# Substitutions in an antibody Fv modelled against a DNA-packaging protein

The target is a DNA-packaging protein, or possibly one domain of it: MAVGDEYLASVRHSVRLSSTVHDGELTDLINAARADLVLGGVLEAKANDETDPLIKKAVTTYVKAEFGLDNEDADRLRASYKEQRNGLSLSDSYIAAEGG

The starting Fv, numbered sequentially along its heavy (H:) and light (L:) chains, is: VH: QVQLVQSGAEVKKPGASVKVSCKASGYTFTDYFINWMRQAPGQGLEWMGWILPSIDYATYADKFQGRVTFTLDTSISTAYMELSRLRSDDTAVYYCARLVPSIIRKRIDKWGQGTLVTVSS VL: DVVMTQSPLSLPVTLGQPASISCRSSQSLLFILGLTDLHWYLQKPGQSPQLLIYLASNRYWGVPDRFSGSGSGTDFTLKISRVEAEDVGVYYCMQILGFTHTFGQGTKLEIK

Computed backbone of the complex, before any changes:
């Protein structure tokens, strides 16, 4: 599944990079976040929707938490990501209808 | 009927690689995770990792990181597990299984029949 | 990783008598909406594992109602109200809450 160039650039800038040297790692982290959203019950189509601002915020928060070697904010960002994922999983717009 | 059908038994020498296939039918392949497990003779089940076909993203248990690769051919609804640099303690039955990523029905509900891989020196 | 610990590891049972299997997790398995990400499998001799109970207490389709699951948080129980000959095999608990998934060691149920 390809990550769009504009989406990747937006995530790159969120971790304060202008160089594309780390784009391989950023792509892997974006896809990890998407897979975690799906594992948590978010629809696959929504997790991959690069135009959805709440999905983008959750994905970006995940990447900010996990990117780099010594991220002193990692625990706070991980907690924020989990709250965002759980909020998405509680919203009918982001989940499958589950037996009525 | 949901089915996962795996490739046949394999006999390998230490240092070789093995590639096990898992063909899915009866459901939309790209909507569900495929988990891979193994079971050594007389031992319990051991999780190896999963792949999500819709994203083509895989994660691996630490024990297998660097030796195992999960791949897909979505045109034939098939997942593959390749384990390299085989050792005698990799002798096991290898299983694929489907994970349903639902909130109220989250579960691994369908398993392949298993593939025996024997690694003998 | 979340460690799953089953007891007993060997469970000889008289036909028609109840059986109980315990599973404990090293971390809470609480998922969303009060659901608990703990699942039970039976592996009959020579077969692939089959799902019995998902999300701690929900019987999978076709599973007899003599099987029940309970518990939340870190302590879980599978009960069989009346053991039948077809119940012989190894029972596993499993968690699928996080990126990594883990099984308990297995409980071998035998008719004595």
């Amino acid at each position: 599944m390809a990550v769009g160039d504009e989406y990747l650039a937006s995530v790159r800038h969120s971790v304060r990079l202008s160089s594309t040297v780390h784009d391989g790692e950023l792509t892997d982290l974006i896809n990890a976040a998407r897979a975690d959203l799906v594992l948590g019950g978010v629809l696959e189509a929504k997790a991959n929707d690069e135009t959805d601002p709440l999905i983008k915020k959750a994905v970006t928060t995940y990447v900010k938490a996990e990117f780099g070697l010594d991220n002193e904010d990692a625990d706070r960002l991980r907690a924020s990501y989990k709250e965002q994922r759980n909020g998405l999983s509680l919203s009918d717009s982001y989940i499958a209808a589950e037996g009525g | 009927q949901v089915q996962l059908v795996q490739s046949g038994a394999e006999v390998k020498k230490p240092g070789a690689s093995v590639k096990v296939s898992c063909k899915a039918s009866g459901y939309t392949f790209t909507d569900y995770f495929i988990n891979w497990m193994r079971q050594a003779p007389g031992q319990g089940l051991e999780w190896m990792g999963w792949i999500l076909p819709s994203i083509d993203y895989a994660t691996y248990a630490d024990k297998f990181q660097g030796r195992v690769t999960f791949t897909l051919d979505t045109s034939i609804s098939t997942a593959y597990m390749e384990l390299s640099r085989l050792r005698s303690d990799d002798t096991a039955v290898y299983y694929c299984a489907r994970l349903v990523p639902s909130i109220i029905r989250k579960r691994i509900d369908k398993w392949g029949q298993g593939t025996l891989v024997t690694v003998s020196s | 990783d979340v460690v799953m610990t089953q007891s007993p590891l060997s469970l000889p049972v008289t036909l028609g008598q109840p059986a109980s299997i315990s599973c404990r997790s090293s971390q809470s398995l609480l998922f969303i909406l009060g659901l608990t990400d703990l699942h039970w499998y039976l592996q009959k001799p020579g077969q692939s594992p089959q799902l019995l109970i998902y999300l701690a207490s929900n019987r999978y389709w076709g599973v007899p109602d003599r099987f029940s699951g309970s518990g939340s948080g870190t302590d879980f129980t599978l009960k069989i109200s009346r053991v039948e000959a077809e119940d012989v095999g190894v029972y596993y608990c499993m968690q699928i809450l996080g990126f990594t998934h883990t099984f308990g060691q297995g409980t071998k149920l035998e008719i004595k």

Every complex described here is a computed model, and every binding outcome is a prediction from those models rather than a measurement.

## Trial 1: H:Y57I

The H:Y57I variant is examined for binding, and the predicted result is a large loss relative to the starting design, which remains the incumbent. H:Tyr57, in CDR-H2, lies against the target's helical residues Asn31, Ala32 and Ala35. With isoleucine, the complex cannot be placed reliably. A short, β-branched side chain is probably a poor replacement for a ring that spans a turn of helix.

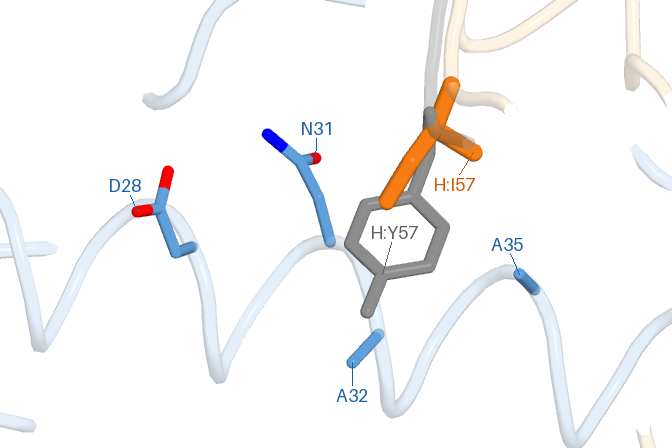
H:Y57I, with the old side chain in gray, the new one in orange, and the target's Asp28, Asn31, Ala32 and Ala35 in blue. Here and below, any dashes link polar atoms that lie close in one sampled model; the text follows the consensus of the predictions, so the two can differ.

## Trial 2: L:F99M

The substitution L:F99M is made in CDR-L3, and predicted binding is essentially unchanged. Methionine touches the target's Ala32 and Asp36 as phenylalanine does, so the ring seems dispensable here. A salt bridge also appears between H:Arg105 and the target's Glu98, without net benefit. The incumbent stays.

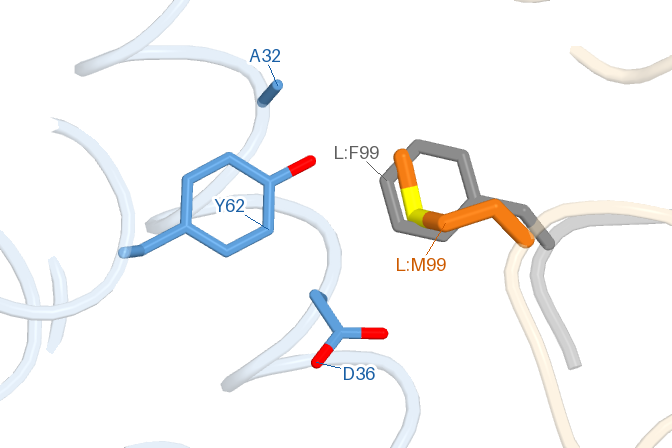
L:F99M beside the target's Ala32, Asp36 and Tyr62.

## Trial 3: H:L99V

Given H:L99V, the variant is expected to fall far short of the incumbent in binding. H:Leu99, in CDR-H3, makes a hydrophobic contact with the target's Leu39, whereas the valine variant has no dependable docking geometry. Valine is a carbon shorter and may not reach Leu39, which H:Phe33 and H:Lys106 also lean on. Leucine is kept.

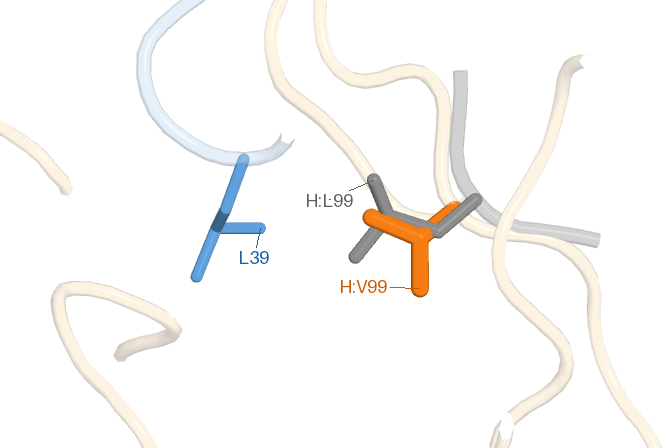
H:L99V with the target's Leu39.

## Trial 4: H:Y57N

H:Y57N is predicted to disfavor complex formation strongly, and it is dropped. The model gives no trustworthy arrangement to set against tyrosine's contacts with the target's Asn31, Ala32 and Ala35. By inference, a small polar amide offers too little surface to cover those alanine methyl groups.

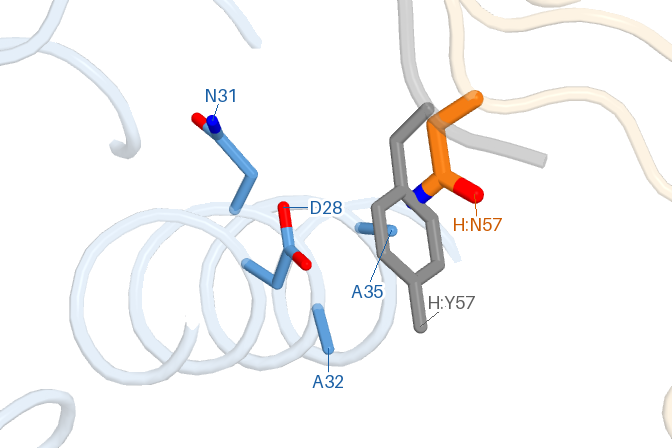
H:Y57N near the target's Asp28, Asn31, Ala32 and Ala35.

## Trial 5: L:I32L

Compared with the incumbent, L:I32L produces about equivalent predicted binding. L:Ile32, in CDR-L1, rests on the target's helical Asn86, Ser89 and Leu90, and leucine keeps Asn86 and Leu90. Elsewhere, H:Arg105 gains a hydrogen bond to the backbone of the target's Gly99, while H:Ile55 loses touch with the target's Ala35. These small shifts may offset one another, and isoleucine stays.

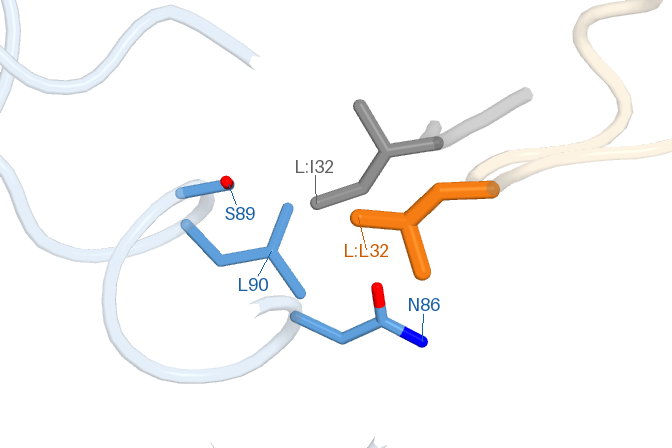
L:I32L alongside the target's Asn86, Ser89 and Leu90.

## Trial 6: H:D31H

H:D31H, applied to CDR-H1, yields a binder predicted to be tighter. H:Asp31 has no persistent contact with the target, but histidine both lies against the target's Glu44 and hydrogen-bonds to it. The likely benefit is that a carboxylate, which would repel glutamate, gives way to a ring that can donate a hydrogen bond. This variant becomes the incumbent.

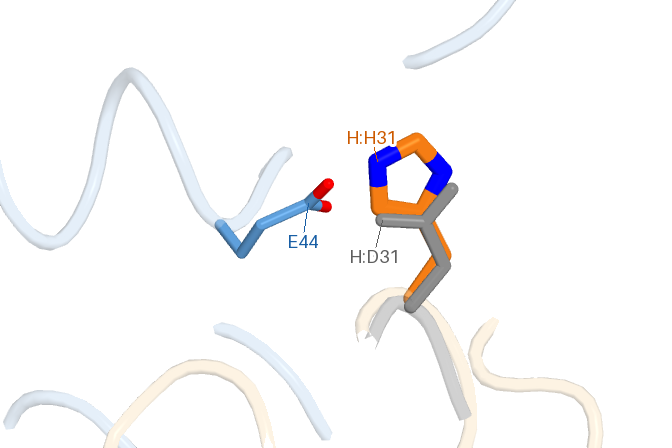
H:D31H with the target's Glu44.

## Trial 7: H:Y57L

When H:Y57L is examined for binding, the computed result is a large loss against the new incumbent. Tyrosine covers the target's Asn31, Ala32 and Ala35, while leucine leaves the binding mode unresolved. Leucine is hydrophobic and has no β-branch, so the difficulty here probably goes beyond polarity or β-branching to reach and shape. Tyrosine is retained.

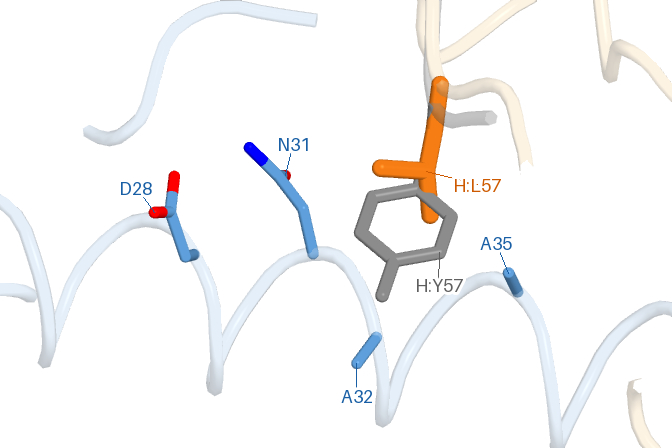
H:Y57L beside the target's Asp28, Asn31, Ala32 and Ala35.

## Trial 8: H:I55V

CDR-H2 receives H:I55V, and the predicted outcome for binding is an improvement. Isoleucine touches the target's Asn31, Arg34 and Ala35; valine keeps Asn31 and Arg34 and gives up Ala35. The contacts alone do not explain the gain, although removing a carbon might let the loop settle more comfortably on the helix. The incumbent now carries H:D31H + H:I55V.

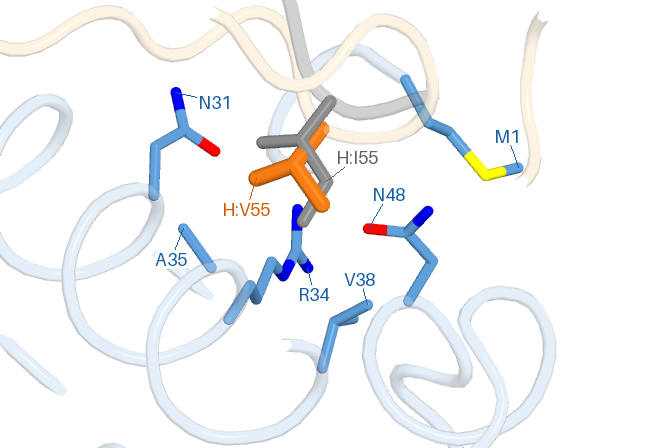
H:I55V among target residues including Asn31, Arg34, Ala35 and Val38.

## Trial 9: H:P101K

With H:P101K, the variant is expected to bind far less well than the incumbent. H:Pro101, in CDR-H3, sits against the target's Val38, and no convincing complex emerges with lysine. Proline offers a compact nonpolar surface and restrains the backbone. A flexible, charged side chain could spoil either role, and this trial cannot separate them. Proline stays.

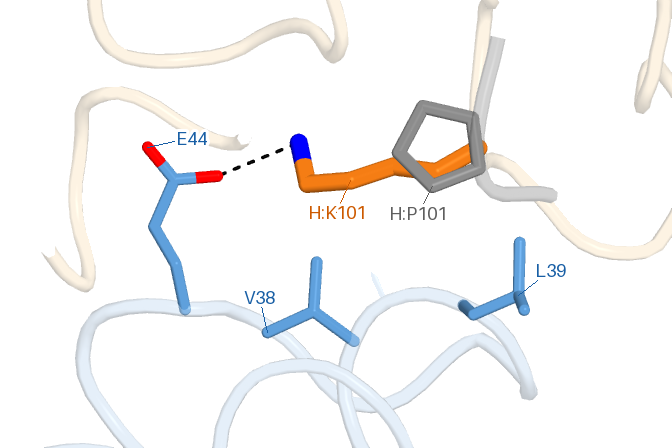
H:P101K near the target's Val38, Leu39 and Glu44.

## Trial 10: H:S54N

H:S54N likely disfavors complex formation, according to the prediction. In the incumbent, H:Ser54 of CDR-H2 touches the target's Glu44, shares a backbone-to-backbone hydrogen bond with its Met1, and makes a backbone hydrogen bond to its Asn48. Asparagine preserves all of this and adds a hydrogen bond to Glu44, so the contacts do not account for the decline. Perhaps fitting and desolvating the larger amide costs more than the bond returns. Serine is kept.

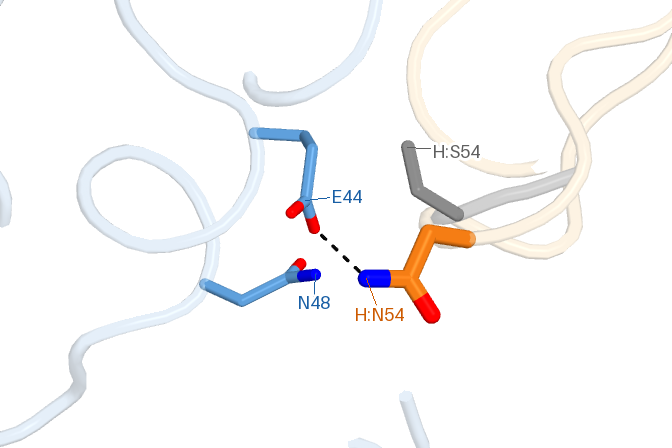
H:S54N with the target's Glu44 and Asn48.

## Trial 11: H:W50F

Set against the incumbent, H:W50F produces much the same computed binding. H:Trp50, in CDR-H2, reaches the target's Ala35, while the smaller phenylalanine makes no lasting contact. Meanwhile, L:Phe99 picks up the target's Ala35 and Leu39, which suggests that the light chain compensates for the lost surface. The substitution is not carried forward.

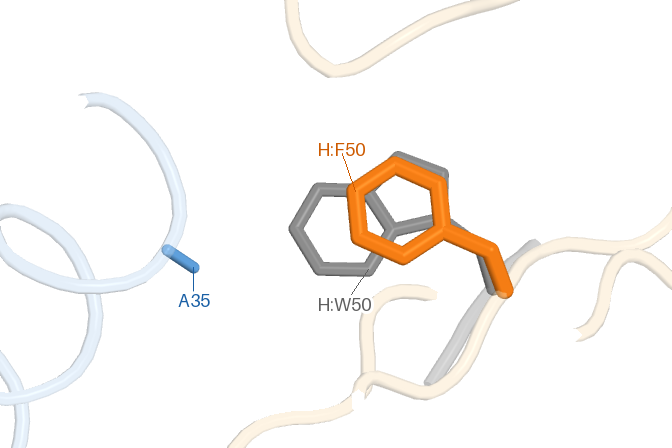
H:W50F with the target's Ala35.

## Trial 12: L:F31D

Applied to CDR-L1, L:F31D yields a binder predicted to be looser. L:Phe31 lies over the target's Gly40, where the absence of a side chain lets a ring approach the backbone. Aspartate does not maintain that contact, and neighboring L:Ile32 also loses the target's Leu90. The ring may therefore help to seat the loop as well as cover the glycine. The incumbent stands.

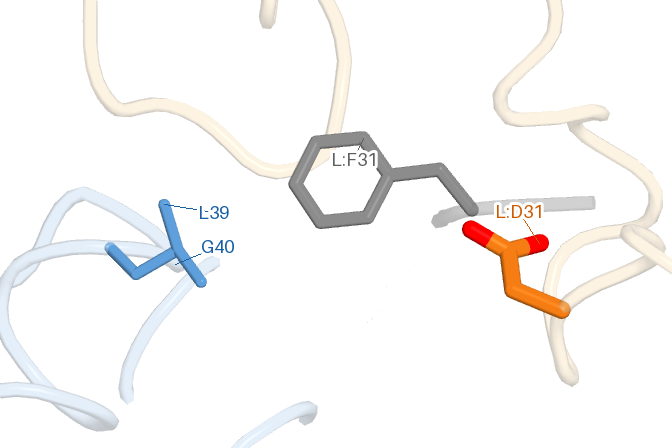
L:F31D beside the target's Leu39 and Gly40.

## Trial 13: H:S54Y

Binding is examined for H:S54Y, and the predicted result is a large loss relative to the incumbent. Like serine, tyrosine touches the target's Glu44 and keeps the main-chain bond with its Met1. However, the backbone hydrogen bond to the target's Asn48 gives way to simple packing. Taken with the milder decline for asparagine, this suggests a site with little room for bulk. Serine again stays.

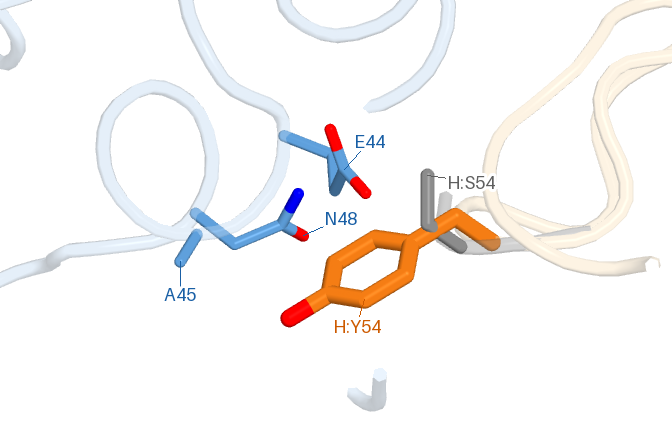
H:S54Y near the target's Glu44, Ala45 and Asn48.

## Trial 14: H:Y57M

The substitution H:Y57M is made, and the modelled outcome for binding is a decline. Methionine still reaches the target's Asn31, Ala32 and Ala35, and the penalty is milder than those for isoleucine, asparagine and leucine against their own incumbents. Its long, unbranched chain plausibly supplies much of tyrosine's reach without the broad, rigid face. The incumbent is unchanged.

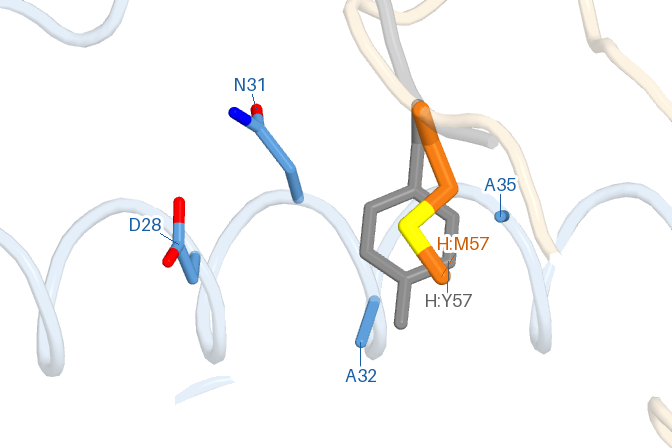
H:Y57M alongside the target's Asp28, Asn31, Ala32 and Ala35.

## Trial 15: H:S102R

Given H:S102R, the variant is expected to surpass the incumbent in binding. H:Ser102, in CDR-H3, has no consistent partner, whereas arginine lies against Ala96 in the target's C-terminal loop. Adjacent H:Ile103 also gains contact with the target's Gly41. No salt bridge appears for the arginine, so the benefit seems to come from its length and the added packing. The substitution is carried forward.

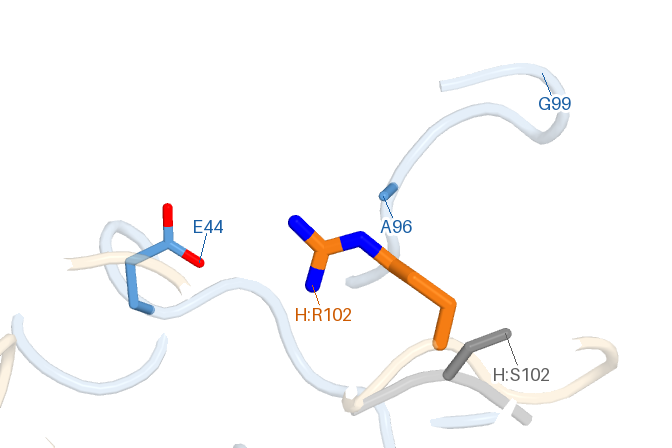
H:S102R with the target's Glu44, Ala96 and Gly99.

## The final design

The best design carries H:D31H + H:I55V + H:S102R. It is predicted to bind far better than the starting Fv, and its interface is modelled with confidence.

Its sequence is: VH: QVQLVQSGAEVKKPGASVKVSCKASGYTFTHYFINWMRQAPGQGLEWMGWILPSVDYATYADKFQGRVTFTLDTSISTAYMELSRLRSDDTAVYYCARLVPRIIRKRIDKWGQGTLVTVSS VL: DVVMTQSPLSLPVTLGQPASISCRSSQSLLFILGLTDLHWYLQKPGQSPQLLIYLASNRYWGVPDRFSGSGSGTDFTLKISRVEAEDVGVYYCMQILGFTHTFGQGTKLEIK

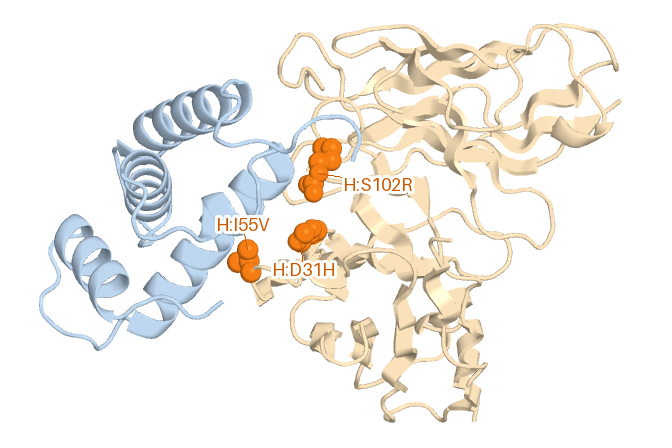
The whole final complex, with the target in pale blue, the binder in pale orange, and the side chains from H:D31H + H:I55V + H:S102R as orange spheres.

## What this target wants from a binder

The predictions favor aromatic and nonpolar cover along the target's helix from Asn31 to Gly40. That means H:Tyr57 over Asn31, Ala32 and Ala35, compact H:Pro101 on Val38, H:Leu99 reaching Leu39, and L:Phe31 over Gly40. H:Phe33 and H:Leu52 share this surface, though neither is varied. Conservative hydrophobic exchanges appear tolerated at H:Trp50, L:Phe99 and L:Ile32, the last of which meets the target's helix around Leu90.

Around that core, the predictions favor engaging idle positions, with a hydrogen-bonding H:His31 facing the target's Glu44 and a long H:Arg102 reaching its Ala96. They also favor small side chains at H:Ser54 and H:Val55.

They argue against replacing H:Tyr57 with a nonaromatic side chain, shortening H:Leu99, enlarging H:Ser54, or substituting lysine for H:Pro101 or aspartate for L:Phe31. Fit appears to matter more than an extra contact, since predicted binding falls with H:S54N despite an added hydrogen bond and rises with H:I55V despite a lost contact.